Swapping side chains on a minibinder for a glyoxalase-like domain protein

The target is a glyoxalase-like domain-containing protein from Myxococcota; the sequence shown may be one domain of it.
Target sequence: MQHSVELVMMQAREVAPTAAFYVEALGFEHLGGDADGATLQRGSLQLVIQRDPEFTPASGPRVHVPVELPTLESVWEHDRASNPDLPGPQLAAGGIFEYLTRDPAGNVVRLKAPIPTSAPPTPR
Starting binder, the first current lead: MRREAREELVEEFSRIFELLLSGEISPERFYELAAERARAKGLDATSEEFWRVIDRVIEDWADAYGSEFLARFLRENLRAAYEAIKRR

The two are predicted to dock like this:
């Protein structure tokens, strides 16, 4: 049985570097596209990036991306290299770390990384 | 503090920490519960010894997962919760 894919439309002044962020940093699959647009997918989340030379990003999250904790750490460390005052990941209800970042087009991306599923007792 | 009381505190903090990791309680609530248990055993919840007990619990869980960034994120969240409570 096929479950529905969540579709998120977003814009970017430059499609290629924006798509590369999702593919290389967040593990999306590049399904197709050209200089004017790209279609990406990761699990049940599909992104369609459309070129807009006049694009100005909004201040709130454009997309929520579930990732593994090492991925979230890598993105956070990269962002801190150029802006050490960026807020770190926040532990939210449900045992999930959340971190707000921006893709190369300036779209706000909320990363969600659950604490690993095996939570053994503290060894002593 | 006596060694036995410290080990009992480590066990109590570990149980509360499990609730934090499951998402049943917030980092602020974790601090409140841990502080309550520490005070019941005569340990000042602002002391270095209190935080060494918390750090021991965090490090043991992080070692079980094999993740240094898990420990780092948890420490930052618990310290931020403490700082938020302190400013109230």
């Amino acid at each position: 049985m096929q479950h529905s894919v969540e579709l998120v439309m977003m814009q970017a002044r430059e499609v290629a570097p924006t798509a590369a962020f999702y593919v290389e940093a967040l593990g999306f699959e590049h399904l197709g596209g050209d200089a004017d647009g790209a279609t990406l997918q990761r699990g049940s989340l599909q992104l369609v990036i459309q070129r807009d030379p006049e694009f100005t990003p909004a201040s709130g999250p454009r997309v929520h991306v579930p990732v593994e904790l090492p991925t979230l750490e890598s993105v956070w460390e990269h962002d801190r290299a150029s802006n050490p005052d960026l807020p770190g990941p926040q532990l939210a209800a449900g045992g999930i770390f959340e971190y707000l970042t921006r893709d190369p087009a300036g779209n706000v991306v909320r990363l969600k990384a659950p604490i690993p599923t095996s939570a053994p007792p503290t060894p002593r | 503090m006596r060694r036995e009381a410290r080990e009992e505190l480590v066990e109590e903090f570990s149980r509360i920490f499990e609730l934090l990791l499951s998402g049943e309680i917030s980092p602020e609530r974790f601090y409140e519960l841990a502080a309550e248990r520490a005070r019941a055993k005569g340990l000042d919840a602002t002391s270095e010894e209190f935080w060494r007990v918390i750090d021991r619990v965090i490090e043991d869980w992080a070692d079980a997962y094999g993740s240094e960034f898990l420990a780092r994120f948890l420490r930052e969240n618990l310290r931020a919760a403490y700082e938020a409570i302190k400013r109230r």
Every structure and binding effect described here is computed, not measured, and may be mistaken.

1. What happens to the starting design with p.Leu70Ile + p.Arg72Thr, both on the binder's helix 4? Leu70 packs on target Leu69 and Phe97, while Arg72 lies along target Trp76, close to the like charge of target Arg80. Predicted affinity decreases sharply, so the starting design remains the current lead. The model finds no trustworthy placement for the new pair. Threonine is shorter than arginine and uncharged, so lost reach over Trp76 may contribute, though the two swaps are not separated.

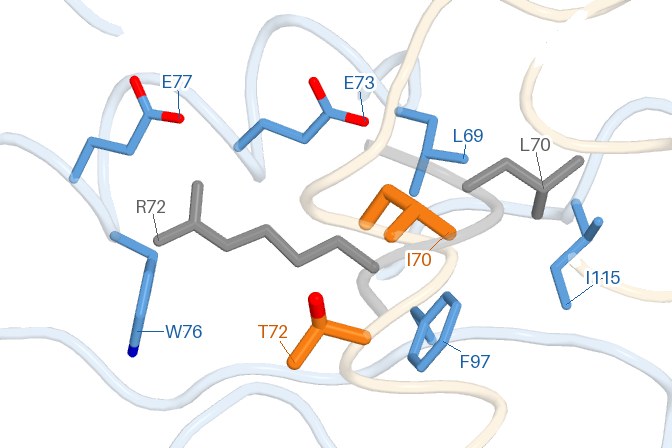
Close-up of p.Leu70Ile + p.Arg72Thr, old side chains gray and new ones orange, with target residues including Leu69, Trp76 and Phe97 in blue. Each close-up shows one of several predicted models, with close polar atoms joined by dashes; the description keeps to bonds found in a majority of the models.

2. Can the lead take p.Leu21Ala + p.Asp60Asn + p.Ser67Asp + p.Phe73Leu? Leu21 (helix 1) packs on target Ile115, and Phe73 (helix 4) on target Glu73, Trp76, Pro89 and Phe97; Asp60 and Ser67 have no steady contact. The set is predicted to boost binding, and it becomes the current lead. Ala21 keeps Ile115, Leu73 keeps Pro89 and Phe97, and Asn60 now meets target Pro123. Binder Trp61 also gains a side-chain hydrogen bond to the backbone of target Pro116. Smaller nonpolar side chains may simply fit better at 21 and 73, but no single swap can claim the gain.

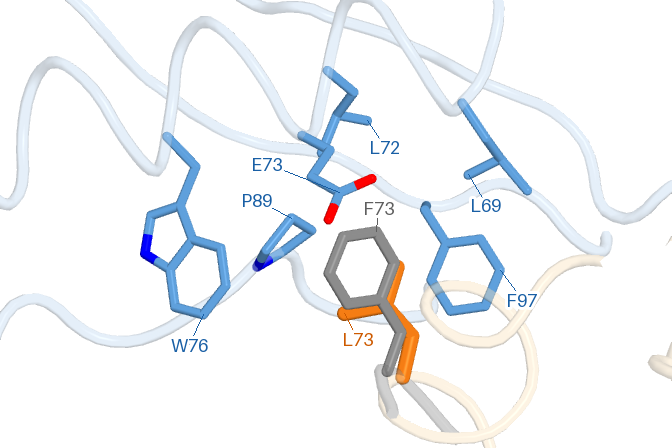
Close-up of p.Phe73Leu with target residues including Glu73, Trp76, Pro89 and Phe97.

3. Does a polar side chain help in the loop after helix 1, with p.Gly23Asn + p.Arg56Tyr? Gly23 only grazes target Gly94 and Gly95, and Arg56 touches nothing steadily. Predicted affinity decreases by a large margin, and the lead is unchanged. Asn23 does form a hydrogen bond to the backbone of target Gly94 and packs on target Ile115, yet Ala21 and Trp61 both lose Ile115, and Trp61 loses its hydrogen bond. Perhaps the bulkier residue at 23 crowds out its neighbors.

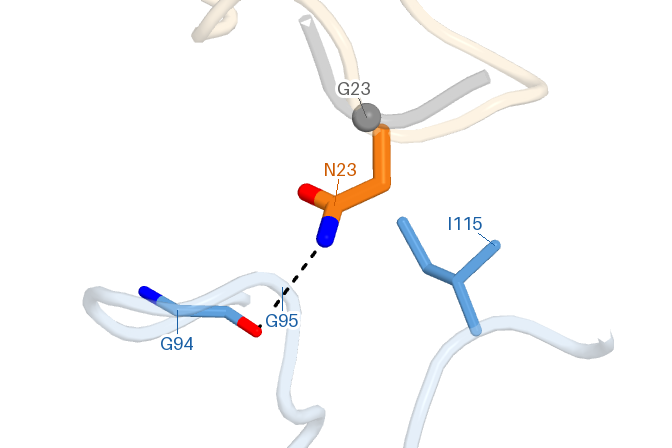
Close-up of p.Gly23Asn, with the old binder laid onto the new pose, near target Gly94, Gly95 and Ile115.

4. What does p.Trp61Tyr + p.Tyr82Phe do? Trp61 (helix 3) packs on target Ile115, Thr117 and Pro120 and hydrogen-bonds to the backbone of Pro116; Tyr82 is away from the target. This design is predicted to boost binding and is carried forward. Tyr61 keeps Ile115 and the hydrogen bond, while binder Tyr65 picks up target Pro120 and Pro121. Tyrosine is smaller than tryptophan but still aromatic and polar at its tip, which may leave Tyr65 more room.

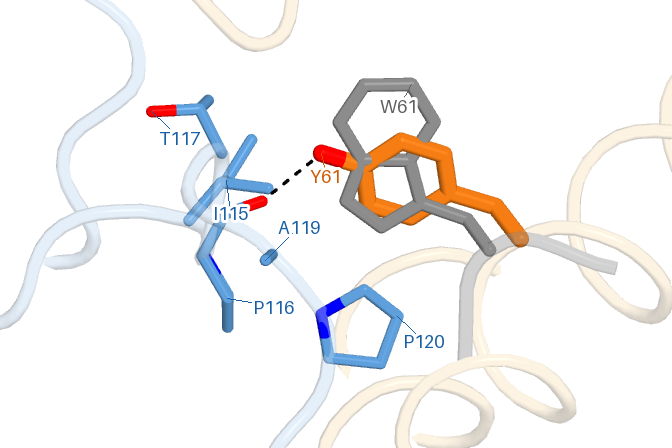
Close-up of p.Trp61Tyr with target residues including Ile115, Pro116 and Pro120.

5. How does the lead respond to p.Gly23Gln + p.Tyr65Phe + p.Leu73Tyr + p.Leu74Ala? Tyr65 packs on target Pro116, Pro120 and Pro121 and hydrogen-bonds to the backbones of Pro116 and Ser118. Leu73 sits on target Pro89 and Phe97, Leu74 on Phe97, and Gly23 lies near Gly94 and Gly95. The set is predicted to diminish binding severely, and the lead stays. No reliable pose emerges. Phenylalanine lacks the hydroxyl needed for Tyr65's hydrogen bonds, a plausible cost among four entangled swaps.

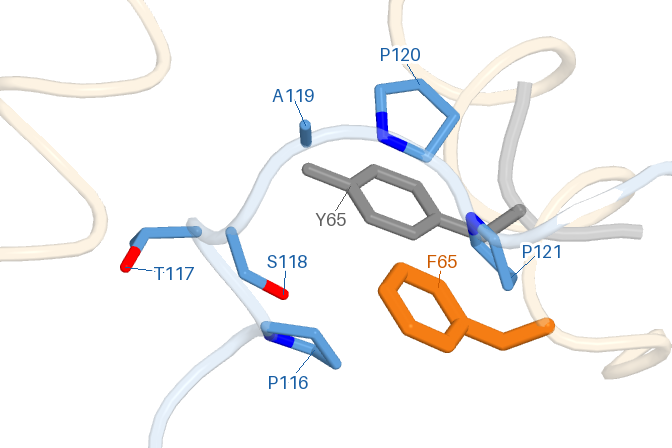
Close-up of p.Tyr65Phe with target residues including Pro116, Ser118 and Pro120.

6. Can p.Tyr65Lys + p.Phe69Leu + p.Arg72Met + p.Leu74Tyr do better? Tyr65 holds the contacts just described. Phe69 packs on target Leu69, Glu73 and Trp76; Arg72 packs on Trp76 and forms a salt bridge with target Glu77; Leu74 meets Phe97. Predicted affinity falls steeply, and nothing is carried forward. The model cannot settle the binder on its site. Methionine carries no charge to pair with Glu77, which may be part of the problem.

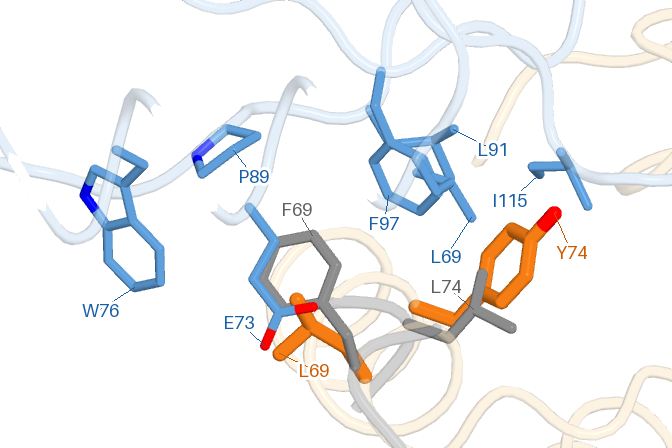
Close-up of p.Phe69Leu + p.Leu74Tyr, laid onto the earlier design's pose, with target residues including Glu73, Trp76 and Phe97.

7. Is there room for charge in p.Ala21Lys + p.Tyr61Arg + p.Leu73Val + p.Asn77Glu? Ala21 packs on target Ile115, Tyr61 on Ile115 with its hydrogen bond to Pro116, and Leu73 on Pro89 and Phe97. Asn77 (helix 4) packs on target Gln90 and Leu91 and hydrogen-bonds to the backbones of Pro89 and Leu91. Binding is predicted to diminish greatly; the lead holds. The complex has no dependable pose. Lysine's charge would probably suit the nonpolar Ile115 poorly, though the other swaps may matter as much.

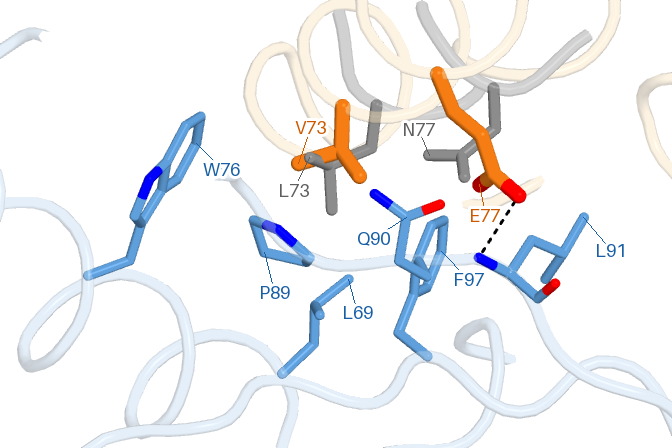
Close-up of p.Leu73Val + p.Asn77Glu with target residues including Pro89, Gln90, Leu91 and Phe97.

8. What follows from p.Leu20Gln + p.Ala21Glu + p.Gly23Ile + p.Tyr65Pro? Leu20 (helix 1) packs on target Leu91, Ala21 on Ile115, and Tyr65 on its run of prolines with two backbone hydrogen bonds; Gly23 makes only slight contact. A large drop in predicted affinity leaves the lead in place. The whole binder shifts: Gln20 and Glu21 make only glancing contacts, and Ile23 and Pro65 have none that last. Replacing nonpolar side chains with polar or charged ones at 20 and 21 may weaken the hold there.

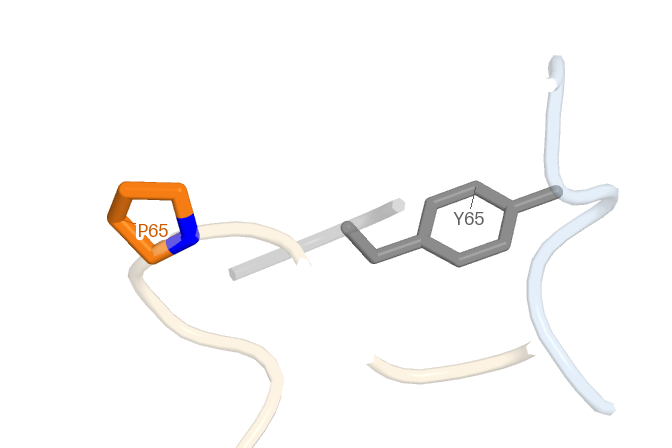
Close-up of p.Tyr65Pro, with the old binder laid onto the new pose and no target residue close enough to be drawn.

9. Would uncharged replacements fare differently, as in p.Ala21Gln + p.Gly23Gln + p.Tyr61Leu + p.Asn77Met? The old residues touch target Ile115 (Ala21 and Tyr61), the edge of Gly94 and Gly95 (Gly23), and Gln90 and Leu91 (Asn77), with hydrogen bonds from Tyr61 and Asn77. Again predicted affinity decreases heavily, and the lead survives. No convincing pose is found. Leucine and methionine cannot make the side-chain hydrogen bonds of the residues they replace, one likely reason.

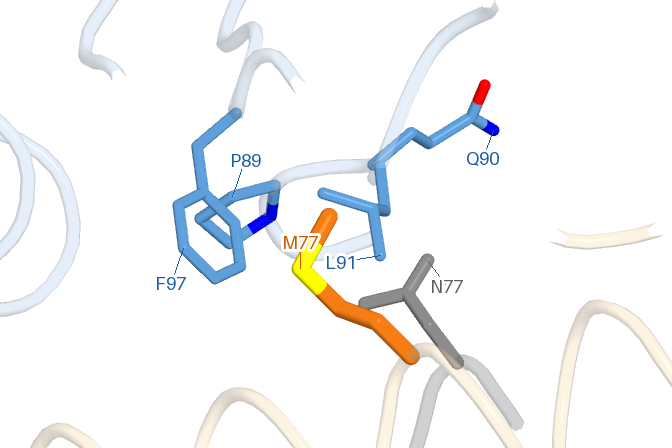
Close-up of p.Asn77Met with target Pro89, Gln90, Leu91 and Phe97.

10. Do swaps at the rim matter, with p.Ser22Arg + p.Tyr31Phe + p.Gly66Glu + p.Glu68Arg? Ser22 (helix 1) only brushes target Gly94 and Thr117; the other three have no steady contact. The combination is predicted to boost binding and becomes the current lead. Arg22 now packs on Thr117, although Tyr65 loses its hydrogen bond to Pro116 and its packing on Pro121. Arginine's greater length may explain the new contact, but the contacts do not show what the other swaps add.

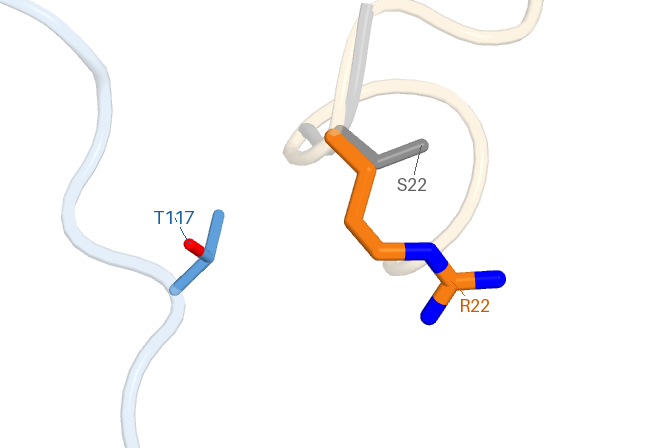
Close-up of p.Ser22Arg beside target Thr117.

11. Can other nonpolar side chains serve in p.Tyr65Met + p.Leu74Ile? Tyr65 packs on target Pro116, Ser118 and Pro120 and hydrogen-bonds to the backbone of Ser118; Leu74 packs on Phe97 and Ile115. Predicted affinity drops far below the lead, which stays. Met65 keeps only Pro116, Ile74 just reaches Phe97, and Ala21 and Arg22 lose their contacts too. Methionine has no hydroxyl to hold Ser118, a probable share of the loss.

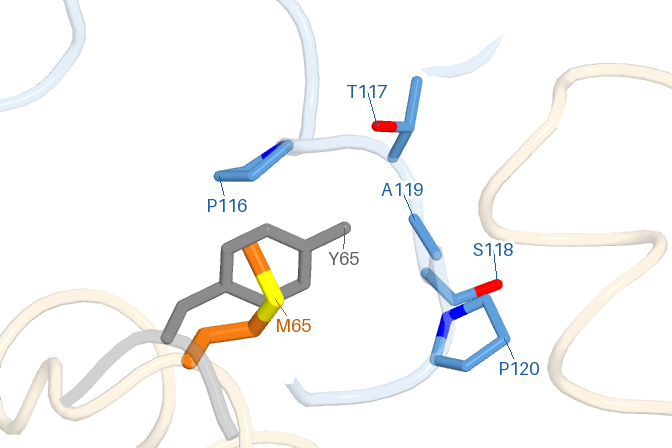
Close-up of p.Tyr65Met with target residues including Pro116, Ser118 and Pro120.

12. What about p.Ala21Pro + p.Tyr61Pro + p.Asn77Asp + p.Leu78Val? Ala21 and Tyr61 share target Ile115, Tyr61 and Asn77 supply backbone hydrogen bonds, and Leu78 lies just within reach of target Leu91. The set is predicted to diminish binding drastically, so the lead does not change. Its placement is unreliable. Proline lacks tyrosine's hydroxyl and aromatic ring, which could hurt at 61, but four swaps blur the cause.

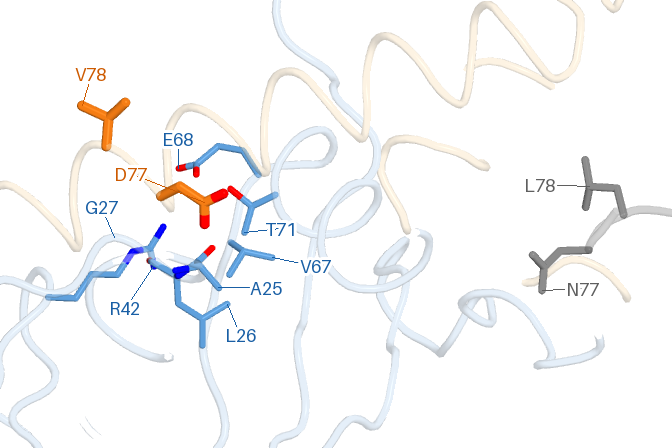
Close-up of p.Asn77Asp + p.Leu78Val, laid onto the earlier design's pose, with target residues including Leu26, Arg42 and Val67 drawn.

13. Can bulk move from one position to the next, with p.Leu73Ala + p.Leu74Phe? Leu73 packs on target Pro89 and Phe97, Leu74 on Phe97 and Ile115. Predicted affinity decreases, clearly though not drastically, and the lead remains. Phe74 gains target Leu91, but Ala73 loses Pro89, Ala21 and Tyr61 lose Ile115, and Tyr65 trades Pro120 for Thr117. The larger ring at 74 may push neighbors off Ile115.

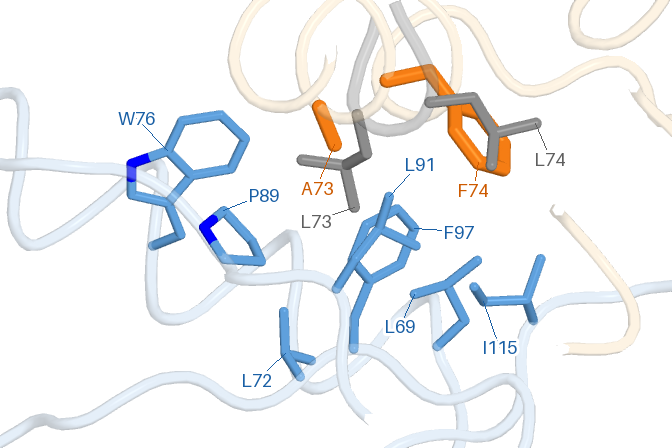
Close-up of p.Leu73Ala + p.Leu74Phe with target residues including Pro89, Leu91, Phe97 and Ile115.

14. Does helix 4 tolerate polarity in p.Glu66Asp + p.Asp67Thr + p.Phe69Arg + p.Leu70Ser? Phe69 packs on target Leu69, Glu73 and Trp76, and Leu70 on Leu69, Phe97 and Pro116; Glu66 has no steady contact and Asp67 a faint one with Leu69. Binding is predicted to diminish profoundly, and the lead stands. The model offers no firm pose. Serine is small and polar, a poor match for the nonpolar surface under Leu70, which may account for some of the loss.

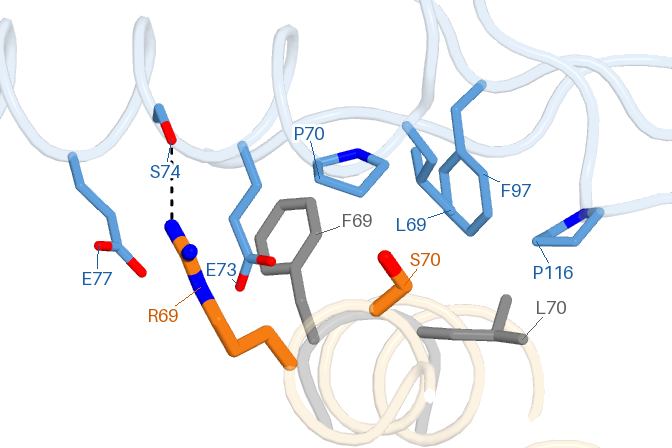
Close-up of p.Phe69Arg + p.Leu70Ser with target residues including Leu69, Glu73, Phe97 and Pro116.

15. What changes with p.Arg22Glu + p.Ala64Thr + p.Glu66Gly + p.Leu74Tyr? Arg22 packs on target Thr117, Ala64 grazes Pro120, Glu66 is free, and Leu74 packs on Phe97 and Ile115. The result is a steep fall in predicted affinity, with no change of lead. Glu22 loses Thr117; Tyr74 gains Leu91 but gives up Ile115, which Ala21 and Tyr61 also lose. As a larger, more polar residue, Tyr74 may disturb this shared nonpolar patch.

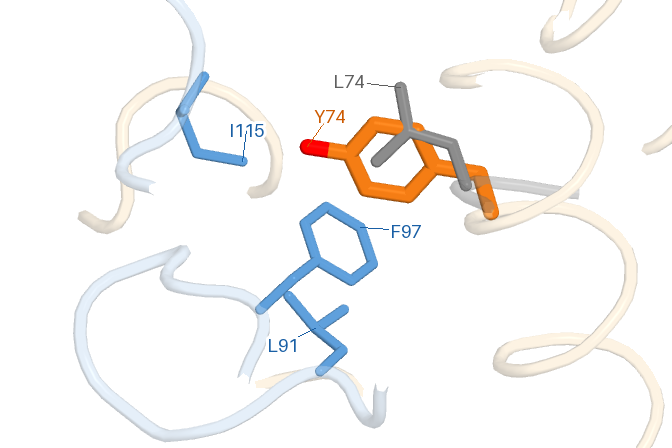
Close-up of p.Leu74Tyr with target Leu91, Phe97 and Ile115.

16. Could larger nonpolar groups help in p.Ala64Leu + p.Tyr65Phe + p.Phe69Glu + p.Leu70Phe? Ala64 skims target Pro120, Tyr65 holds Pro116, Ser118 and Pro120, Phe69 covers Leu69, Glu73 and Trp76, and Leu70 covers Leu69, Phe97 and Pro116. Predicted affinity again decreases very strongly, and the lead is kept. No pose can be trusted. Glu69 would bring negative charge near target Glu73, a likely but unisolated penalty.

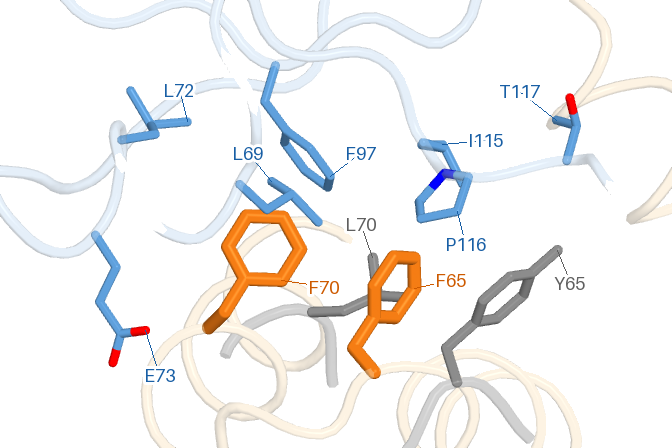
Close-up of p.Tyr65Phe + p.Leu70Phe, laid onto the earlier design's pose, with target residues including Leu69, Phe97 and Pro116.

17. How much rests on the ring at 69, in p.Glu66Ile + p.Phe69Ala? Glu66 has no steady contact, while Phe69 packs on target Leu69, Glu73 and Trp76. The pair is predicted to diminish binding dramatically, and the lead is retained. The pose is lost. Alanine is too small to replace phenylalanine's broad nonpolar surface, the likelier cause, although Ile66 cannot be excluded.

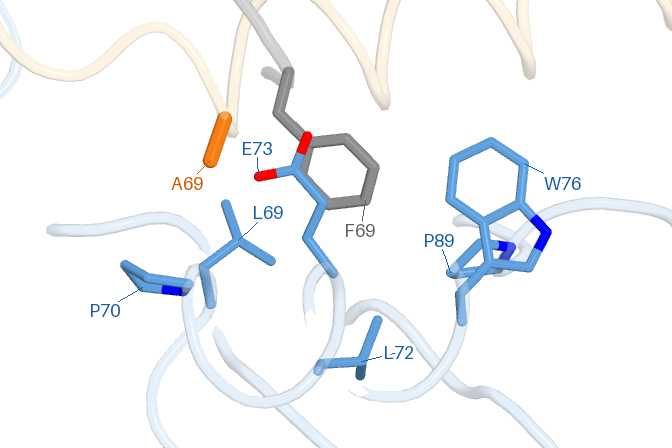
Close-up of p.Phe69Ala with target residues including Leu69, Glu73 and Trp76.

The best design overall is the one from paragraph 10, predicted to bind far better than the start.
Final binder: MRREAREELVEEFSRIFELLARGEISPERFFELAAERARAKGLDATSEEFWRVIDRVIENYADAYEDRFLARLLRENLRAAFEAIKRR

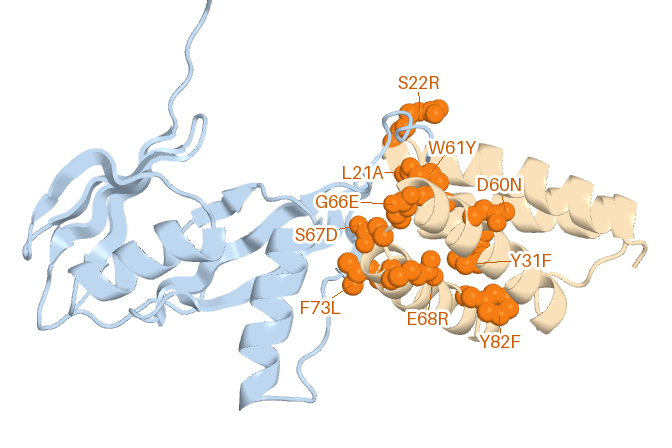
The whole final complex, target pale blue and binder pale orange, with side chains that differ from the start as orange spheres.

What does this target want from a binder? The predictions favor a nonpolar core on helix 4: Phe69 over target Leu69, Glu73 and Trp76, with Leu70, Leu73 and Leu74 around Phe97. Every replacement tried for Phe69, Leu70 or Leu74 belongs to a losing set, including other nonpolar residues, so size and shape seem to matter as well as polarity. At 73, leucine arrives in place of phenylalanine within a winning set, while tyrosine, valine and alanine appear only in losing ones.

Around that core, the predictions favor side chains that can hydrogen-bond to the target's backbone: Tyr61 to Pro116, Tyr65 to Ser118, and Asn77 to Pro89 and Leu91. Arg72 is best left to pair with target Glu77 and cover Trp76. On helix 1, small Ala21 suits Ile115, and Arg22 reaches Thr117.

The designs to avoid, by these predictions, put charge or extra polarity at 21, bulk at Gly23, or a residue without a hydroxyl at 65. Most of these swaps are tested in company, so each lesson is a lead to follow, not a proven rule.